# Antibody Fv mutants against PTS sugar transporter subunit IIA

The target was PTS sugar transporter subunit IIA from Vibrionaceae.

Target sequence: MVIQISGGRVIATMHEVMVKLQENRATLQAQVDDISILAAAKMLVVSGGSINWSISLETDENVQALSDATGIAAKE

Starting Fv, with heavy (HC) and light (LC) chains each numbered sequentially: VH: EVQLVQSGAEVKKPGESLKISCKGSGYTFTAYKMAWVRQMPGKGLEWMGMINAKELDSKYSPSFQGQVTISADKSITTAYLQWSSLKASDTAMYYCARLSSSLGKAMDYWGQGTLVTVSS VL: DIVMTQTPLSSPVTLGQPASISCRSSQSLQHLGPTIQLSWLQQRPGQPPRLLIYKLSNRASGVPDRFSGSGAGTDFTLKISRVEAEDVGVYYCMQNDRYPVTFGGGTKVEIK

Folding the sequences together gives this model.
Amino acid sequence: MVIQISGGRVIATMHEVMVKLQENRATLQAQVDDISILAAAKMLVVSGGSINWSISLETDENVQALSDATGIAAKE
Amino acid sequence: EVQLVQSGAEVKKPGESLKISCKGSGYTFTAYKMAWVRQMPGKGLEWMGMINAKELDSKYSPSFQGQVTISADKSITTAYLQWSSLKASDTAMYYCARLSSSLGKAMDYWGQGTLVTVSS
Amino acid sequence: DIVMTQTPLSSPVTLGQPASISCRSSQSLQHLGPTIQLSWLQQRPGQPPRLLIYKLSNRASGVPDRFSGSGAGTDFTLKISRVEAEDVGVYYCMQNDRYPVTFGGGTKVEIK
């Protein structure tokens, strides 16, 4: 699953999520078990790994697409 | 020992409701997801969907979204598959299977199956 | 959805001879990580499916070493080095890389 965001894209399977940021040539990765999806804030939040990070998903459609691809229910 | 014990065979008429069960034992029920798999007579396997036994949220295959309801009662370590209105095309064997995260969410234990027959 | 295509549909085999079952996915199961989420199931006559192979090539508990899995990209193979009478049944490949989980159509192994 590929989800477009400002400045990059989010790539997801049922096992992992990857964010590629075009301009900085940066790649962020997390295992699905370490993610949270915040519906109201429209945020992908990663904790429990080596680095904590978050990124805006921007739209409700992207929140739903990421939730569907990962099997992680969005929460408020 | 891990066991998944399903409810017995059912003979139903079109339009009737049905709820079949899968009781897990020998493991921590809330630590694993449970899938339902359909096998129509003489046919292959179809993934219908799954439930997270801890959070009780369900995910469905697009082919089965809106056709069935997957639920669970963690106090009795039981998952359910239910139809509000059966069709003759629902005649099949239905399996529950446990998903193991350590095995990459492979289905490591399977129930014995529940045969559902829907005929007029 | 990822379509899984198995060949052959039926594989009659003489006892003690090898069997080879192919599975092809409509999209690559090979990602940035090293793990390919491809499983093989065995269904003996009148029995529920049983996990044989997970993560491409790992045998599940209690599975004899005559079963081996391999592959890359979109092409995967289950091999039985010497078929025994108890190996009669239908074999399914399964991808558990992306939702929805999908299965191959099955390959019947039978003794001739």

All structures and outcomes below were computed, and none was measured by experiment.

## HC G104A + LC Y99I

With HC G104A + LC Y99I in place, the Fv was predicted to bind far worse than the starting design, which remained the reference. HC Gly104 had only grazed target His15, whereas LC Tyr99, in CDR-L3, had rested against target Met14 and Thr70. Losing that ring was a plausible cause, but the mutant gave no reliable pose and the edits could not be separated.

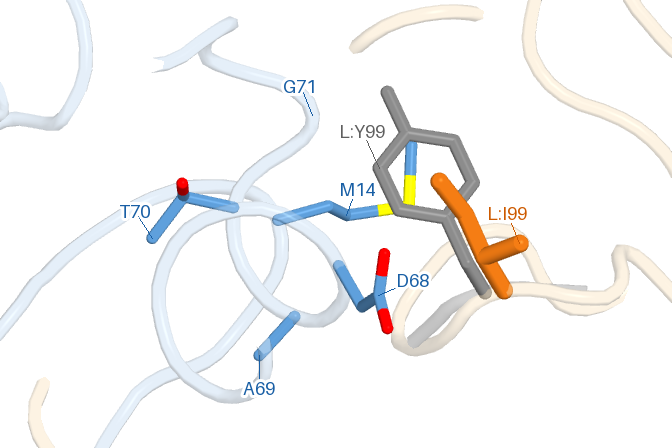
LC Y99I overlaid on the reference pose, with the old side chain gray, the new one orange, and target residues including Met14 and Thr70 blue. Only one of the repeated predictions is pictured each time, with dashes for its possible hydrogen bonds; only those that persist from model to model count as bonds in the text.

## HC K59H + LC D97K

The HC K59H + LC D97K mutant came out far weaker in predicted binding. In the reference, HC Lys59 of CDR-H2 hydrogen-bonded to the backbone of target Asp68, and LC Asp97 of CDR-L3 paired backbone to backbone with target Met14. Histidine may have been too short to replace the lysine, though no dependable structure was available to check.

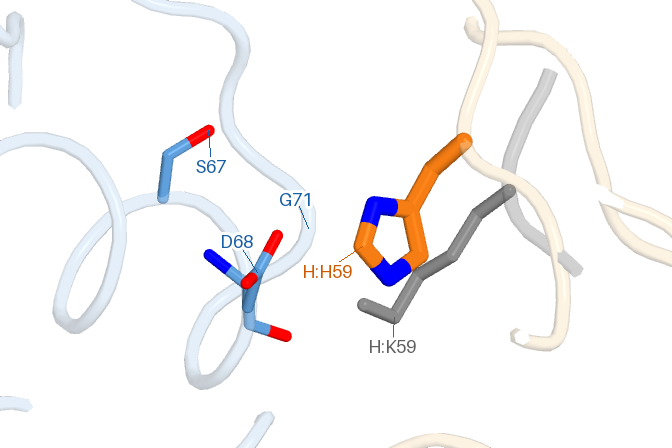
HC K59H beside target Ser67, Asp68 and Gly71.

## LC D97Y + LC Y99Q

When LC D97Y + LC Y99Q was modeled, the complex was destabilized. Both original residues had engaged target Met14, one through its backbone and one by packing. The new placement was uncertain, but a tyrosine two positions away evidently did not make this a workable exchange.

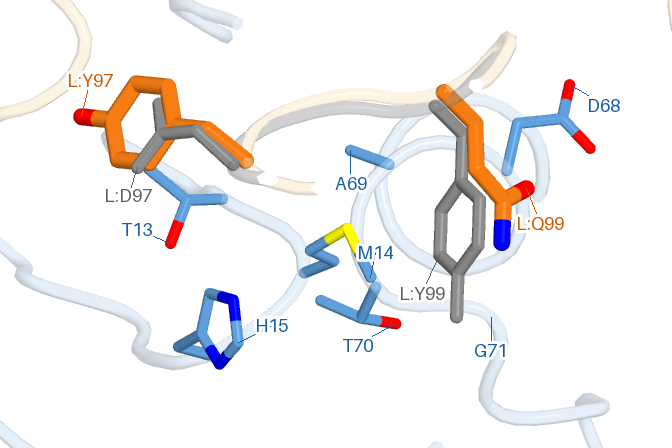
LC D97Y + LC Y99Q overlaid on the reference pose, near target Met14, His15 and Thr70.

## LC N96L + LC D97W

LC N96L + LC D97W was tried, and binding dropped sharply, per the model. LC Asn96 had lain against target Met14 while its backbone hydrogen-bonded to target His15. Two larger hydrophobic side chains may have distorted this backbone-bonding stretch of CDR-L3, although the mutant could not be placed with confidence.

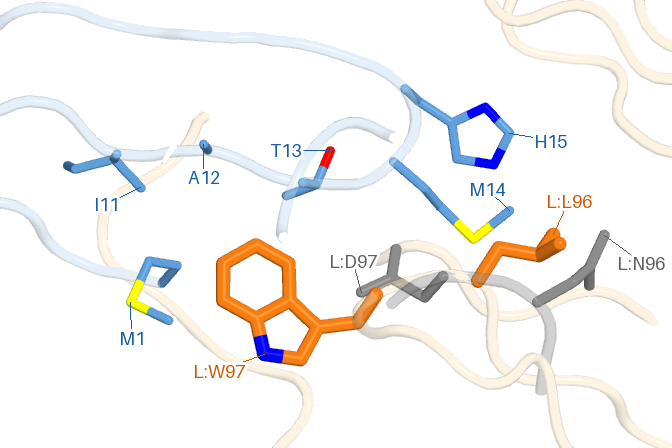
LC N96L + LC D97W near target Thr13, Met14 and His15.

## LC Y99G

With LC Y99G alone, the Fv was expected to bind far worse. Glycine removed the ring that had covered target Met14 and Thr70, and no credible pose emerged. This single edit showed that the tyrosine mattered, probably for its broad packing surface and perhaps for keeping the loop less flexible.

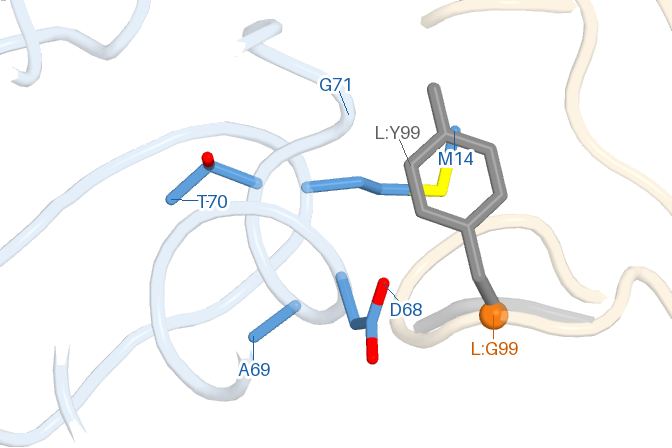
LC Y99G overlaid on the reference pose, by target Met14 and Thr70.

## HC K59R + HC K105T

The HC K59R + HC K105T mutant had weaker predicted binding. HC Lys105, in CDR-H3, had lain along target Met14 and His15 and hydrogen-bonded to the Met14 backbone. Arginine kept the charge at HC 59, while threonine lacked lysine's reach. With the pose unresolved, neither edit could be singled out.

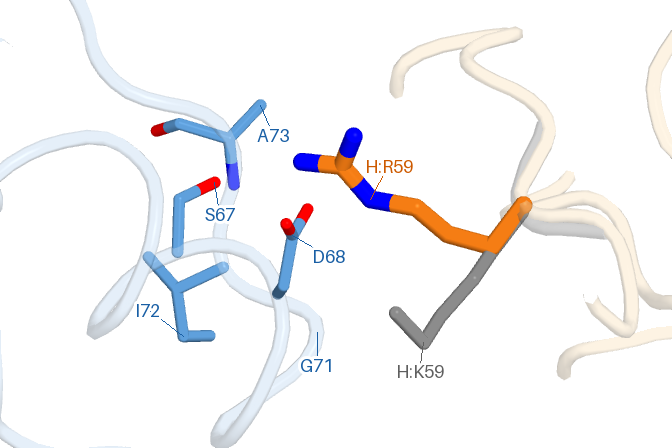
HC K59R overlaid on the reference pose, near target Asp68 and Gly71.

## LC Q37Y

When LC Q37Y was modeled, the complex was stabilized, and this mutant became the reference. The CDR-L1 position touched target His15 both before and after. Since the partner was unchanged, the gain plausibly came from an aromatic ring fitting the imidazole better than a flexible amide had.

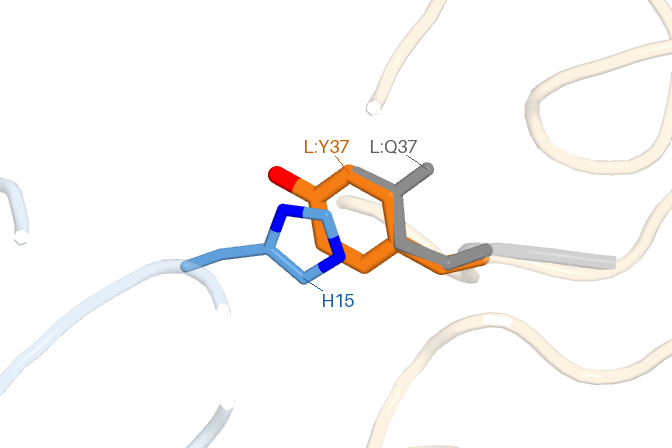
LC Q37Y next to target His15.

## LC N96Y + LC R98N

LC N96Y + LC R98N was tried, and modeled binding fell. LC Tyr96 kept its backbone bond and pressed against target Met14 and His15, but LC Asn98 gave up the arginine's packing with target Thr13. The pose shifted, bringing LC Val101 onto target Met14, while HC Lys105 lost its Met14 hydrogen bond and its His15 contact. Those losses apparently outweighed the new packing.

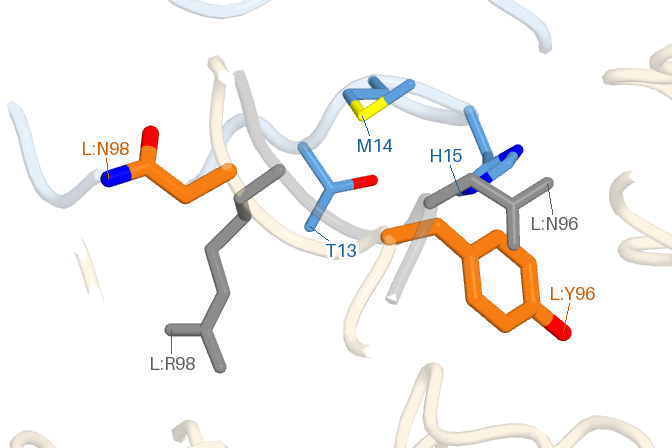
LC N96Y + LC R98N with target Thr13, Met14 and His15.

## HC K105H + LC Y99L

With HC K105H + LC Y99L in place, the Fv was predicted to bind worse. HC His105 hydrogen-bonded to target His15 in place of the Met14 backbone. LC Leu99 still reached target Met14 but no longer Thr70 or Gly71, and LC Asn96 came off Met14. HC Lys59 traded its backbone bond to target Asp68 for a salt bridge, which seemingly did not compensate for the thinner packing.

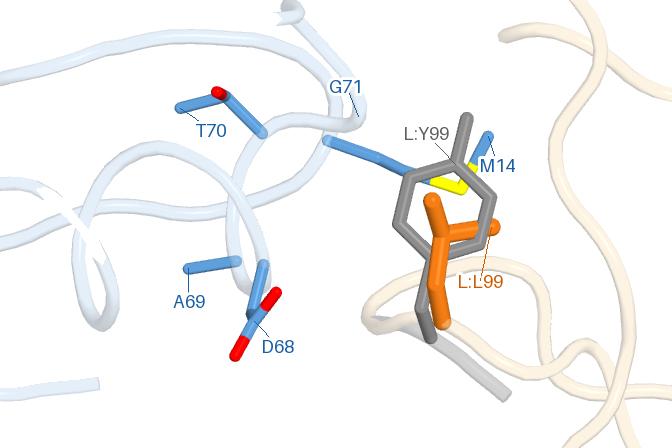
LC Y99L among target Met14, Thr70 and Gly71.

## HC G104M + LC H31M

The HC G104M + LC H31M mutant showed stronger predicted binding, and both edits were carried forward. HC Met104 only skimmed target His15, as glycine had. In CDR-L1, LC Met31 exchanged histidine's packing against target Thr13 for faint contacts with Met1, Ile11, Ala12 and Thr13. These contacts did not explain the gain or show which edit supplied it.

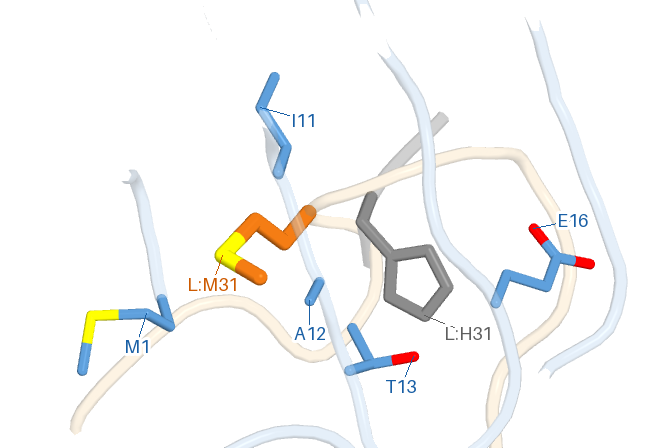
LC H31M near target Met1, Ile11, Ala12 and Thr13.

## HC K33R + LC Y99F

When HC K33R + LC Y99F was modeled, the complex was strongly destabilized. HC Arg33, in CDR-H1, gained a hydrogen bond to the backbone of target Gly71. LC Phe99, however, sat against target Asp68 and Ala69 instead of Met14 and Thr70. HC Lys105 and LC Asn96 also lost their packing with Met14, though LC Val101 gained some. The tyrosine hydroxyl may have helped position the ring, or the arginine may have displaced it.

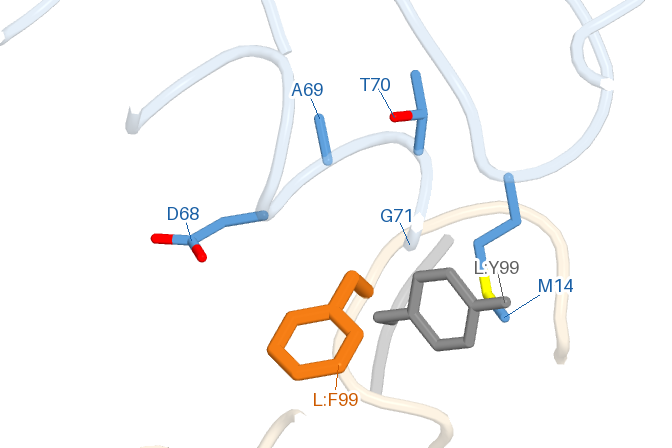
LC Y99F with target Met14, Asp68, Ala69 and Thr70.

## LC Y99R

LC Y99R was tried, and computed binding fell steeply. No trustworthy pose was obtained. A flexible, charged side chain was probably a poor substitute for a ring lying against nonpolar target Met14.

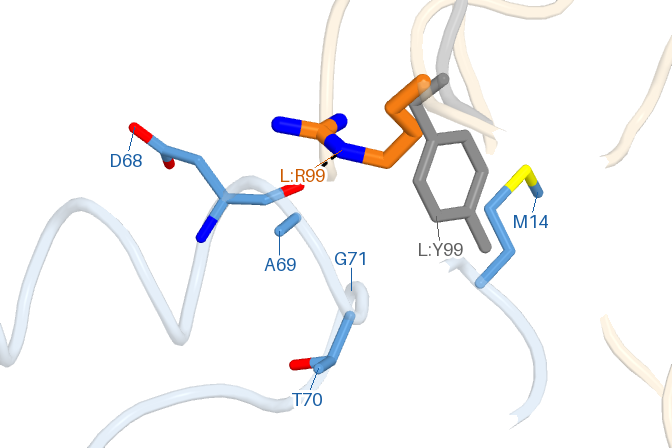
LC Y99R beside target Met14 and Thr70.

## LC Y37N + LC Y99K

With LC Y37N + LC Y99K in place, the Fv was expected to bind far worse. The edits removed the ring facing target His15 and the ring facing target Met14 and Thr70, leaving the binding geometry uncertain. The result fitted the earlier losses at LC 99 but did not isolate the effect of asparagine.

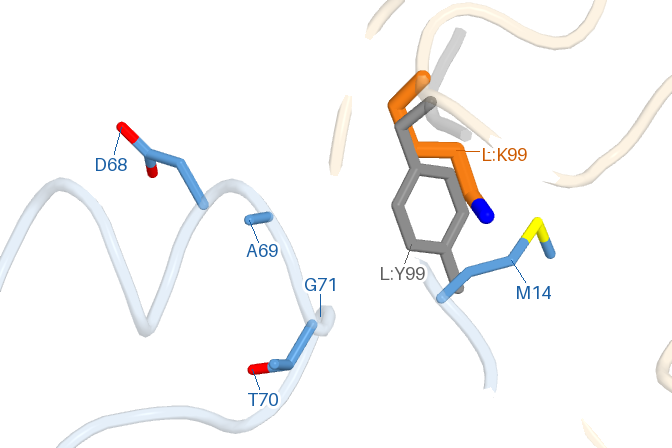
LC Y99K overlaid on the reference pose, near target Met14 and Thr70.

## LC M31F + LC Y37H

The LC M31F + LC Y37H mutant bound better in the prediction and became the reference. LC Phe31 settled against target Ile11 and Thr13, which methionine had only brushed. LC His37 kept a ring against target His15 and added a hydrogen bond to it, and LC Val101 gained contact with target Met14. Either the firmer packing or the new bond could have contributed.

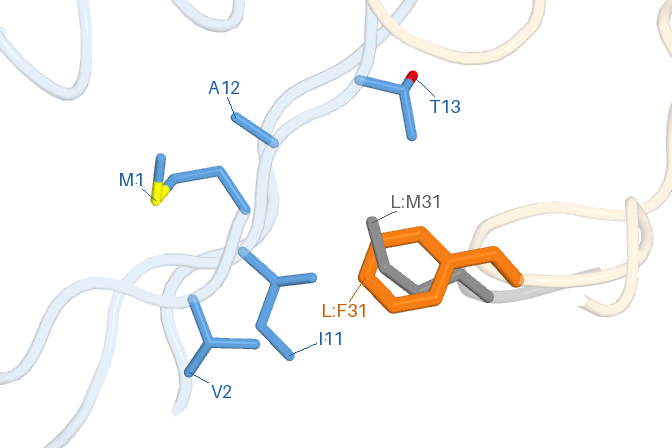
LC M31F by target Ile11, Ala12 and Thr13.

## LC F31W

When LC F31W was modeled, the complex was destabilized. Tryptophan retained target Ile11 and Thr13 and extended to Met1 and Val2, so lost contacts did not account for the decline. The larger indole may have fitted with some strain.

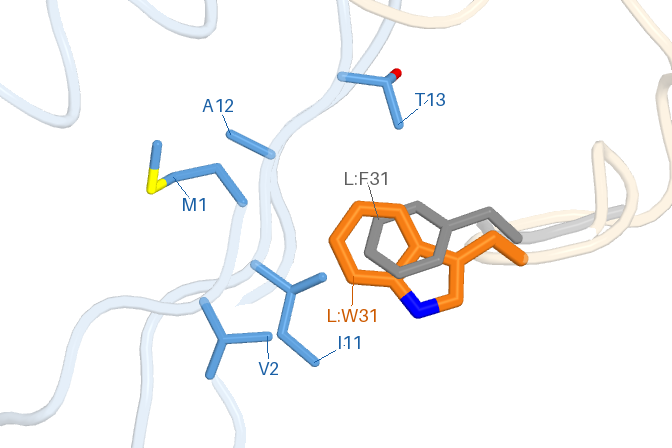
LC F31W near target Met1, Val2, Ile11 and Thr13.

## HC K105R + LC Y99R

HC K105R + LC Y99R was tried, and binding dropped heavily, per the model. In the reference, both positions contacted target Met14, and LC Tyr99 also spanned target Ala69 to Gly71. The mutant had no convincing pose. Because LC Y99R had been very damaging alone, little could be inferred about HC Arg105.

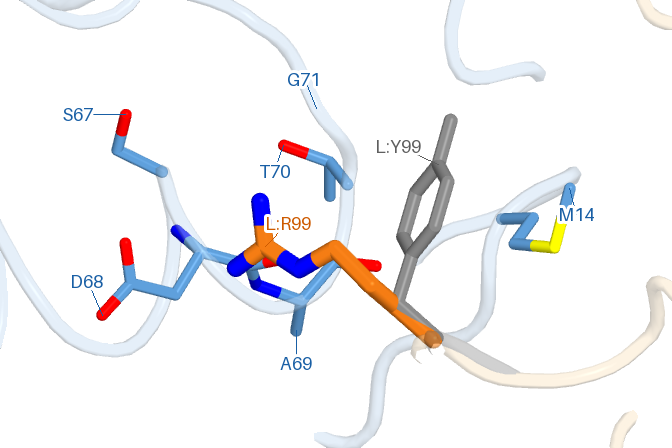
LC Y99R overlaid on the reference pose, with target Met14 and Ser67 to Gly71.

## HC G104M + LC H31F + LC Q37H

The best design of the series differed from the start by HC G104M + LC H31F + LC Q37H. It was predicted to bind far better than the start, with moderate confidence in the modeled interface.

Final sequence: VH: EVQLVQSGAEVKKPGESLKISCKGSGYTFTAYKMAWVRQMPGKGLEWMGMINAKELDSKYSPSFQGQVTISADKSITTAYLQWSSLKASDTAMYYCARLSSSLMKAMDYWGQGTLVTVSS VL: DIVMTQTPLSSPVTLGQPASISCRSSQSLQFLGPTIHLSWLQQRPGQPPRLLIYKLSNRASGVPDRFSGSGAGTDFTLKISRVEAEDVGVYYCMQNDRYPVTFGGGTKVEIK

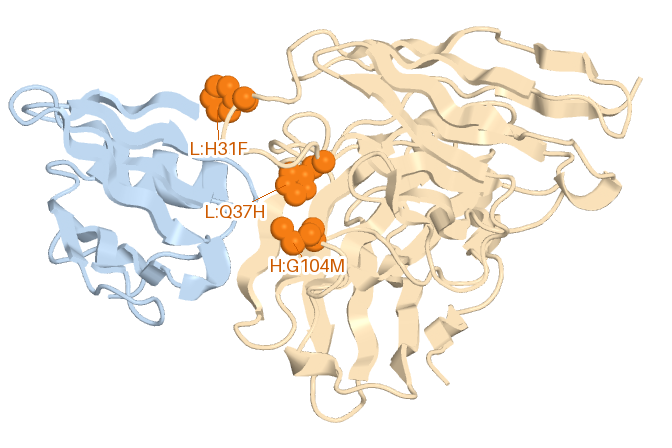
The final complex, with the target pale blue, the Fv pale orange, and side chains that differ from the start as orange spheres.

## What the predictions favored

The modeled interface centered on the target's Thr13–Met14–His15 loop. LC Asn96 and LC Asp97 held it through backbone hydrogen bonds, LC Arg98 lay against Thr13, and HC Lys105 supplied both packing and a hydrogen bond. LC Tyr99 bridged Met14 and the helix end around target Thr70, near where HC Lys59 bonded to target Asp68. The predictions favored keeping all of these, although only LC Tyr99 was edited alone.

At LC 37, they favored a ring against target His15, with a hydrogen-bonding histidine in the best design. At LC 31, they favored a medium-sized aromatic over target Ile11 and Thr13, phenylalanine ranking above tryptophan. HC Met104 was compatible with the best design, but its own contribution was unresolved.

The changes to avoid, on these predictions, were replacement of LC Tyr99, tryptophan at LC 31 and, less certainly, added bulk at LC 96 and 97 or substitution of the lysines at HC 59 and 105.